Designing a minibinder against a bacterial glutathione-dependent formaldehyde-activating protein

The surface this binder covers belongs to a bacterial glutathione-dependent formaldehyde-activating protein. It combines strands bearing both polar and nonpolar side chains, several loops, and helical stretches rich in hydrophobic residues. The minibinder, 68 residues long, meets it with two helices.

Target sequence: MQAGDEDHGSCRCGQVTLKVKGRPLMTMACHCKGCQRMTASAFSLGALFSQDCVEIAGLEPVIGGMHGELRHHFCPHCLSWIFTRAELFGPLINIRATMLDSTAEFAPFMETCVSEKLPWVTLPARHSYAQFPPMEDFPKLMGEFAQTSG

Starting binder sequence: GEEEELRELLLDAEYYEIEVAMEAQHRGDEDPELLEDAKKKIKEFRELIEFIKNNGLEETKKYIKEHQ

Structure prediction before any mutation:
């Protein structure tokens, strides 16, 4: 997806809608057990955006999954997991990439919690981490992602 | 040059804050100590970012040394 482009999306039932602008800052797959349970699948696929680049409309999402300071937002009707954010930690929003119409453009650049990965899953991620990348790796990871064509 | 080096320091600090926030978003539900540490680090990075925006390279290098 090109800088400046718009993409749209929605939950499964369509009653919560999304509009995003530009490329995500990062795409990642998380293999942790929590993500497996919250998606009823092998992993969650996230696309990290600045909140300034995302519009959420329609039904008001509800908090689900876990009820701590991390706020996982779900459609109140169909219970699709749509995004996660922690407002106390900054302006970032982690969109579930499968809620976006152009999901095919959001292949995971990196994968996390590989130590919990189902053994029959293989993803085309360029970087794999048993838990999470160390802080010192992030400038390089973000820069490398920014240079990819998609 | 000096302006380029400041820009690199600013970008690094911004990316470090992002990493800390993302790790907390992924692991904070199950690790309260990690979550509290993340809040402290994010505050420190935000203060550093503001310092970089308002000061020159030598002041910034001194600031970073004093807060290591």
């Amino acid at each position: 997806m090109q800088a400046g482009d718009e993409d749209h999306g929605s939950c499964r039932c369509g009653q919560v809608t999304l509009k995003v602008k530009g490329r995500p800052l990062m795409t990642m797959a998380c293999h942790c057990k929590g993500c497996q349970r919250m998606t009823a699948s092998a992993f969650s696929l996230g696309a990290l955006f600045s909140q300034d680049c995302v519009e959420i409309a329609g039904l008001e999402p509800v908090i689900g999954g876990m009820h701590g300071e991390l706020r996982h937002h779900f459609c109140p009707h169909c219970l699709s997991w749509i995004f996660t954010r922690a407002e106390l930690f900054g302006p970032l929003i982690n969109i579930r990439a499968t809620m976006l119409d152009s999901t095919a453009e959001f292949a995971p650049f990196m994968e996390t919690c590989v130590s919990e990965k189902l053994p029959w899953v293989t993803l085309p991620a360029r970087h794999s981490y048993a838990q999470f990348p160390p802080m010192e790796d992030f400038p390089k990871l973000m820069g490398e992602f920014a240079q990819t064509s998609g | 040059g000096e302006e380029e080096e400041l820009r690199e320091l600013l970008l690094d600090a911004e990316y470090y804050e992002i990493e800390v926030a993302m790790e907390a978003q992924h692991r904070g539900d199950e690790d309260p100590e990690l979550l509290e540490d993340a809040k402290k680090k994010i505050k420190e990075f935000r203060e550093l970012i503001e310092f970089i925006k308002n000061n020159g390279l030598e002041e910034t290098k001194k600031y970073i040394k004093e807060h290591q």

None of these binders has been made or tested, and all structures and binding effects are computed. Each round applies one or two substitutions to the reference, meaning the best binder so far.

Q: Does Q25->E cost us anything in binding to the target?

A: No, it gains predicted binding. In the binder's first helix, Q25 only grazes target L70, T84 and N94. Glutamate hydrogen-bonds to target T84 and N94, rests against F89 and forms a salt bridge with R96. A similarly sized side chain with a negative charge seems to suit this polar spot, and the variant becomes the reference.

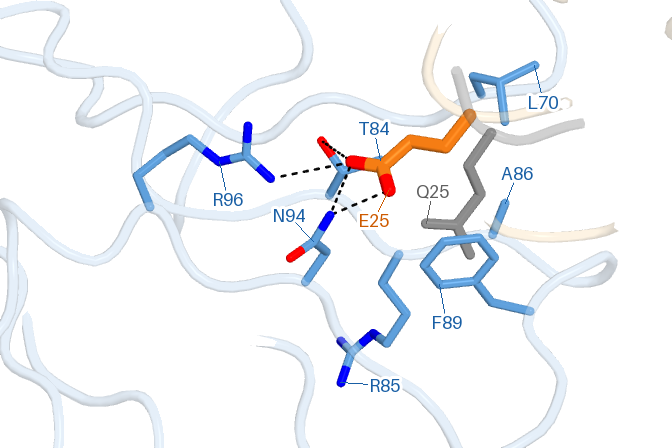
Q25->E beside target T84, F89, N94 and R96, with the old side chain gray, the new one orange and target residues blue. Throughout, dashed lines are the polar contacts of just the one model drawn; the discussion ignores those that don't recur across predictions.

Q: If the binder carried E25->H/K39->R, would its binding get stronger?

A: No, it is predicted to weaken greatly, and the binder cannot be placed reliably. Histidine lacks the charge that pairs with target R96, while arginine keeps the charge that second-helix K39 offers target E69. That makes position 25 the likelier cause, though neither substitution is isolated.

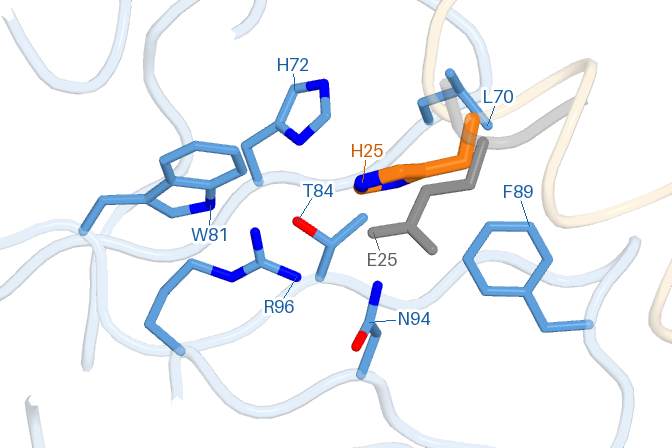
E25->H near target H72, T84, N94 and R96.

Q: What does H26->W do to the strength of the complex?

A: It sharply weakens the modelled complex, leaving no dependable pose. H26, in the first helix, lies against target M28 and C30, where tryptophan's larger ring system may not fit.

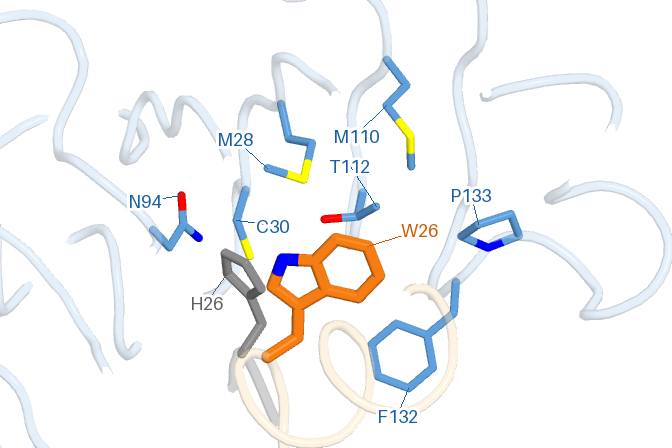
H26->W with target M28, C30 and F132.

Q: With I42->E, is binding tightened or loosened?

A: Loosened, by the look of the prediction. Either side chain reaches target L88 from the second helix, but a carboxylate is probably a poorer partner for leucine. Binder R46 also loses its hydrogen bond to that leucine's backbone.

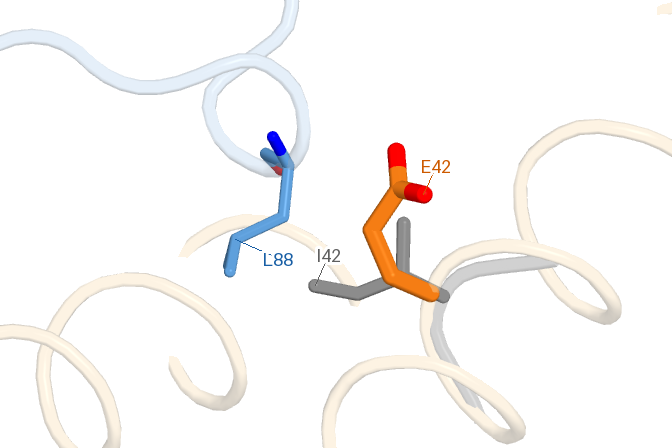
I42->E next to target L88.

Q: Does I18->Y cost us anything in binding?

A: Yes, some predicted binding is lost. First-helix I18 sits against the target's hydrophobic L92 and F138. Tyrosine instead reaches target L70, T84 and R85 and hydrogen-bonds to N94. The binder shifts, and its Y15 and Y16 leave target P139, so the new contacts apparently come at the expense of the overall fit.

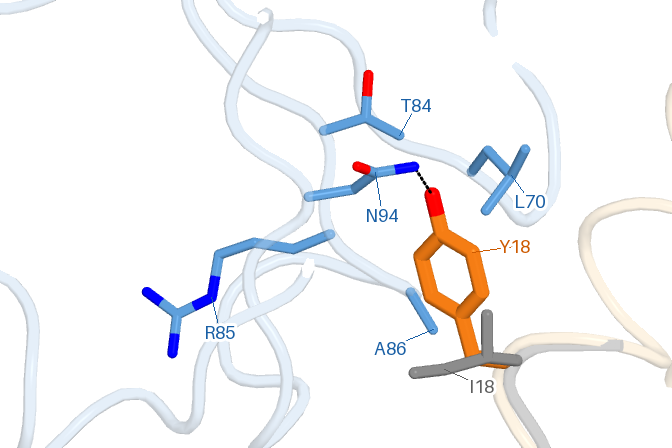
I18->Y near target L70, T84, R85 and N94, with the old binder laid onto the new pose.

Q: If the binder carried R27->M, would it bind more strongly?

A: No, computed binding falls steeply, and the binder's placement becomes uncertain. R27, in the first helix, only brushes target Q131, so its contacts do not explain the loss.

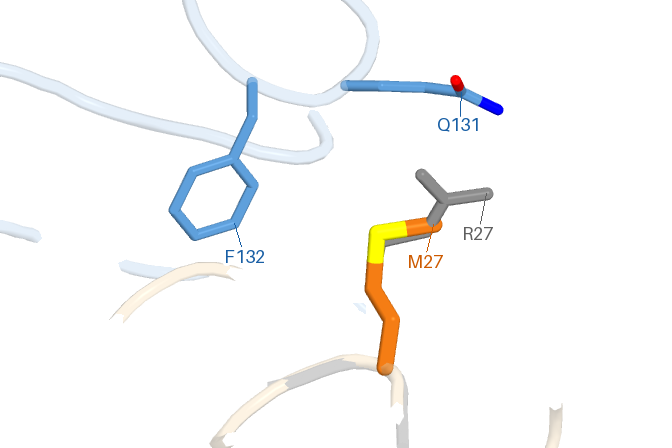
R27->M beside target Q131 and F132.

Q: What does D12->F/E25->D do to the strength of the complex?

A: It weakens it severely in the prediction, with no trustworthy pose. First-helix D12 hardly reaches target P139. At binder position 25, aspartate keeps the charge but may be too short for target T84, N94 and R96. This round cannot separate the two effects.

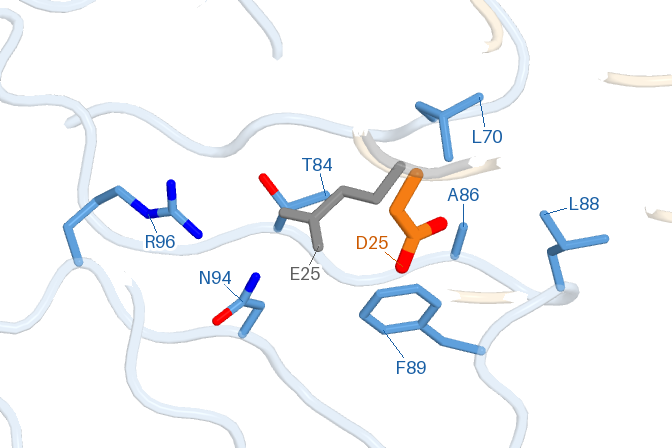
E25->D near target T84, N94 and R96, with the variant laid onto the earlier design's pose.

Q: With Y16->D/R46->S, is binding tightened or loosened?

A: Loosened, as modelled. In the first helix, D16 keeps tyrosine's contact with target M135 but loses P139. In the second, S46 gives up arginine's hydrogen bond to the backbone of target L88. Either shortening could be responsible.

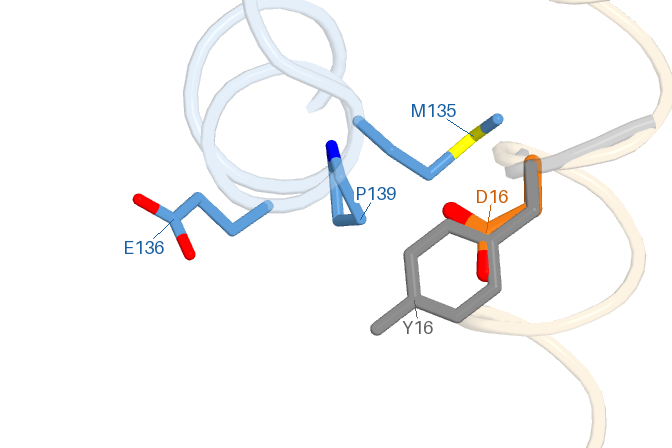
Y16->D with target M135, E136 and P139.

Q: Does E25->F/K39->Y cost us any binding?

A: Yes, predicted binding drops. Binder F25 still lies against target T84, F89 and N94, and binder Y39 against target L88. However, the hydrogen bonds from position 25 vanish, as do the salt bridges to target R96 and E69. Aromatic packing seems not to replace these polar interactions.

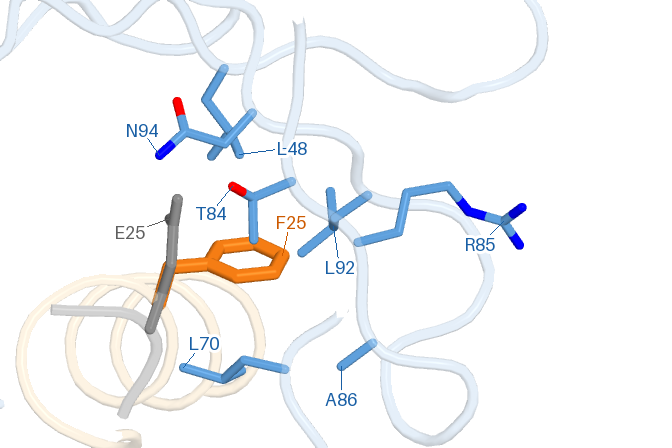
E25->F among target L48, T84, R85 and N94.

Q: If the binder carried E19->G, would its binding get stronger?

A: Yes, it is predicted to get stronger. First-helix E19 holds a charge against the target's nonpolar F132, M135 and F138, a patch that glycine scarcely touches. Binder Y15 now reaches target F138, and binder I18 trades target F138 for M142. Removing the side chain may relieve crowding or a poorly placed charge. G19 joins E25 in the reference.

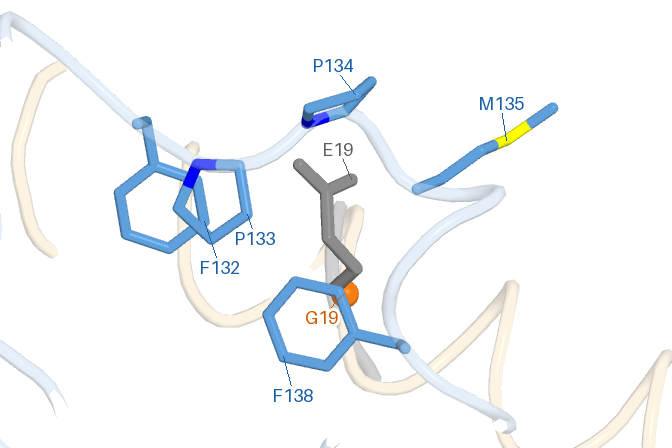
E19->G facing target F132, M135 and F138.

Q: What does D29->N do to the strength of the complex?

A: It strengthens the modelled complex. D29, late in the first helix, touches target M66 and hydrogen-bonds to H72. Asparagine instead nestles along the target loop, hydrogen-bonding to the backbone of M66, E69 and L70. Its amide can donate hydrogen bonds as well as accept them, which plausibly suits exposed backbone. N29 is carried forward.

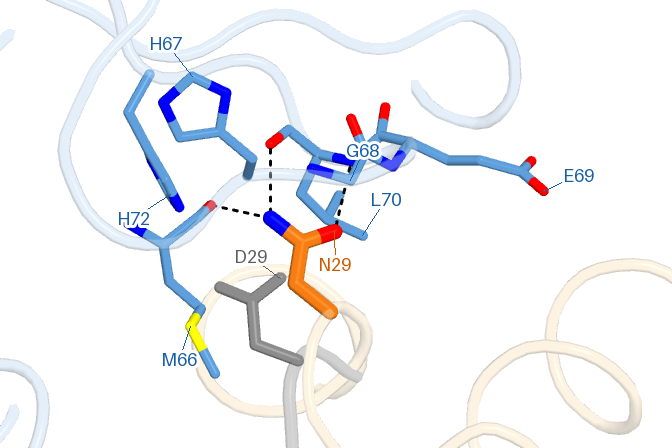
D29->N alongside target M66 through L70 and H72.

Q: With G19->V, is binding tightened or loosened?

A: Loosened, according to the prediction. Valine touches target P133, M135 and F138, but binder Y15, Y16 and I18 lose the contacts they gained with glycine. Even an uncharged side chain here seems to hold its neighbours away.

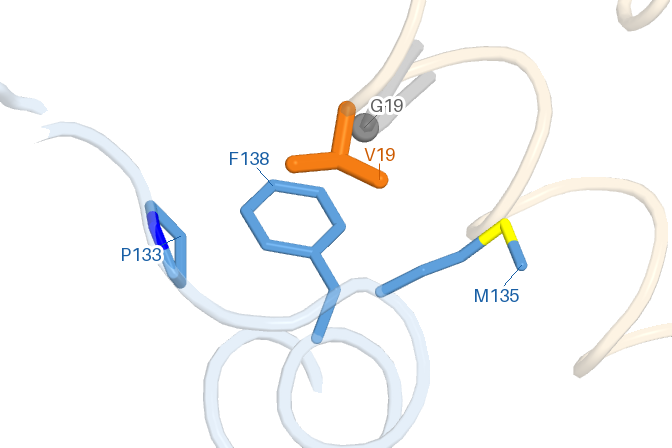
G19->V with target P133, M135 and F138.

Q: Does G19->F cost us anything in binding?

A: Yes, computed binding declines. Phenylalanine meets target P133, P134, M135 and F138, yet binder Y15, I18 and V20 lose contact with target F138, M142 and M135, respectively. Glutamate, valine and phenylalanine all trail glycine, suggesting that space is the constraint.

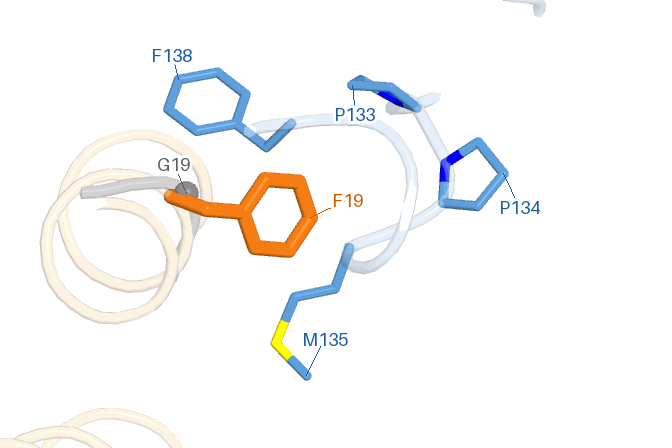
G19->F with target P133, P134, M135 and F138.

Q: If the binder carried D12->F alone, would its binding get stronger?

A: No, it is expected to weaken drastically, and no reliable pose emerges. D12's marginal contact with target P139 does not account for this. Since D12->F is damaging by itself here, the earlier paired loss cannot be pinned on E25->D.

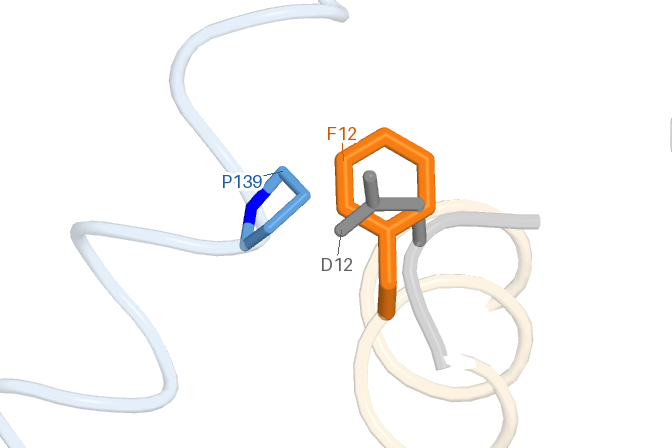
D12->F near target P139.

Q: What does N29->I do to the strength of the complex?

A: It greatly weakens the predicted complex. Isoleucine still touches target M66 and L70, but its side chain cannot hydrogen-bond to the loop backbone. This supports the idea that asparagine's value lies in those bonds.

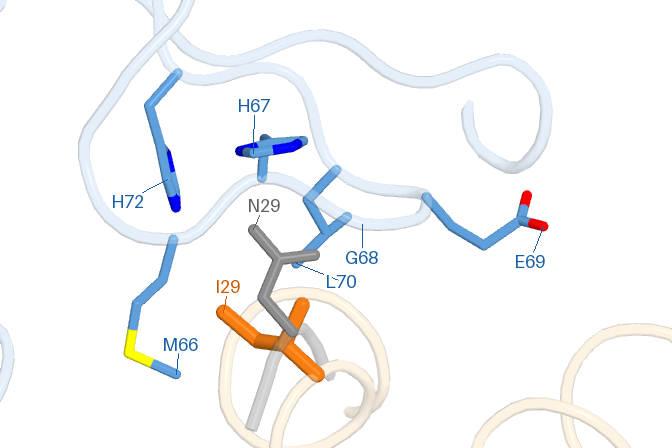
N29->I alongside target M66 through L70 and H72.

Q: With E30->P, is binding tightened or loosened?

A: Much loosened in the prediction, with the pose left in doubt. Binder E30 leans on target M66. Proline lacks a backbone amide hydrogen and may distort the first helix right beside binder N29.

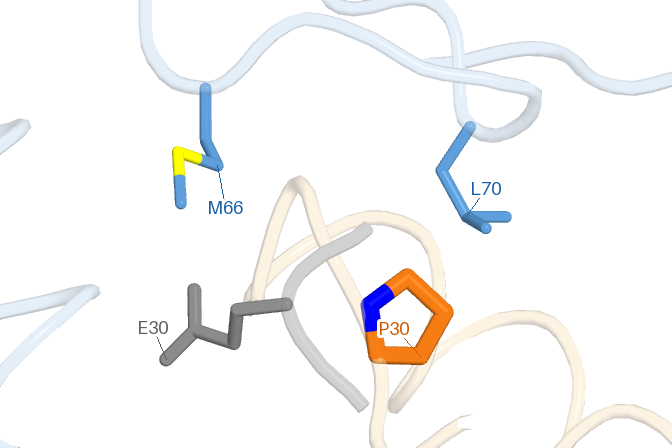
E30->P near target M66 and L70, with the variant laid onto the earlier design's pose.

Q: Does I18->V/E30->H cost us any binding?

A: Yes, a great deal of predicted binding. Binder V18 still meets target L92 and M142, and binder H30 still meets target M66. Elsewhere, binder E25 loses its hydrogen bond to target T84, and binder N29 its bond to the backbone of target M66. The damage may therefore be indirect, and either substitution could cause it.

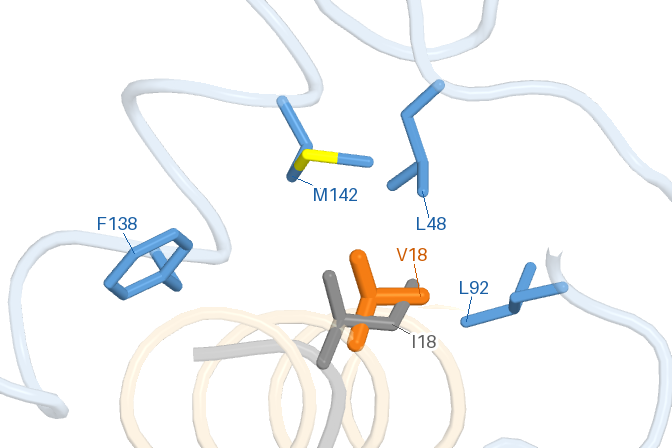
I18->V among target L48, L92, F138 and M142.

Q: If the binder carried A24->D, would it bind more strongly?

A: No, modelled binding is far weaker, and the binder has no convincing placement. First-helix A24 sits against target L88, where a larger, charged side chain is probably hard to accommodate.

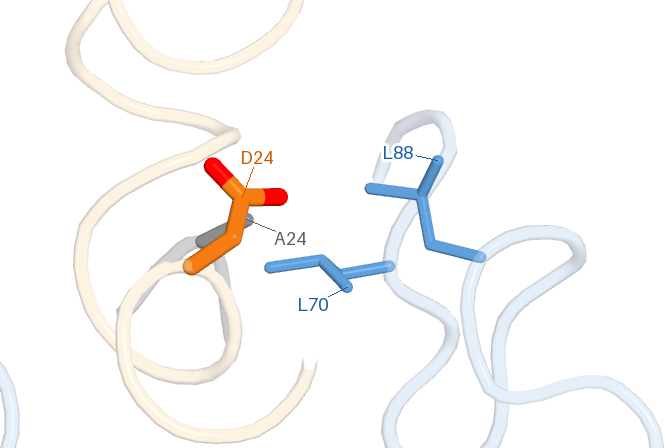
A24->D beside target L70 and L88.

Q: What does Y16->K/R27->E do to the strength of the complex?

A: It strengthens the computed complex, and both substitutions are kept. Binder K16 retains contact with target M135 and P139 but not E136, while neither residue at binder position 27 touches the target steadily. The contacts do not explain the gain. Longer-range electrostatics might contribute, but neither substitution can be credited alone.

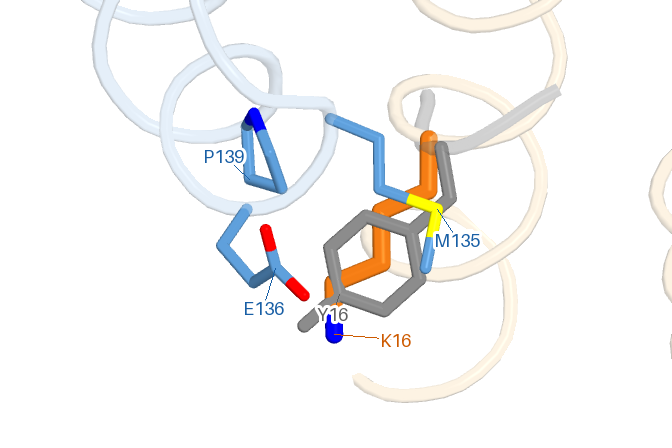
Y16->K with target M135, E136 and P139.

The best design overall carries Y16->K/E19->G/Q25->E/R27->E/D29->N. It is predicted to bind far better than the starting binder, with a confidently modelled interface.

Final binder sequence: GEEEELRELLLDAEYKEIGVAMEAEHEGNEDPELLEDAKKKIKEFRELIEFIKNNGLEETKKYIKEHQ

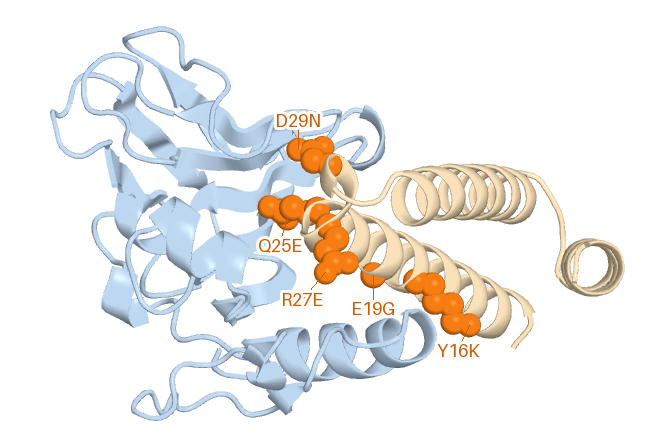
The whole final complex, with the target pale blue, the binder pale orange and side chains that differ from the start as orange spheres.

The predictions favor two polar anchors on the binder's first helix: glutamate at 25 for target T84, N94 and R96, and asparagine at 29 for the backbone of target M66, E69 and L70. Nonpolar packing accompanies them, with binder Y15 and I18 against target M142, and binder M22 against target M28, L48, F89 and F132. From the second helix, K39 pairs with target E69, while hydrophobic I42 and hydrogen-bonding R46 engage target L88.

They also favor glycine at binder position 19, alanine over aspartate at 24, and K16 with E27 as a pair. They disfavor bulky replacements at 18 and 26, negative charge against target L88, isoleucine at 29 and proline at 30. D12->F and R27->M are also best avoided, although the original residues hardly touch the target. On this surface, predicted binding appears to depend on well-matched polar groups and enough room for the helix to settle.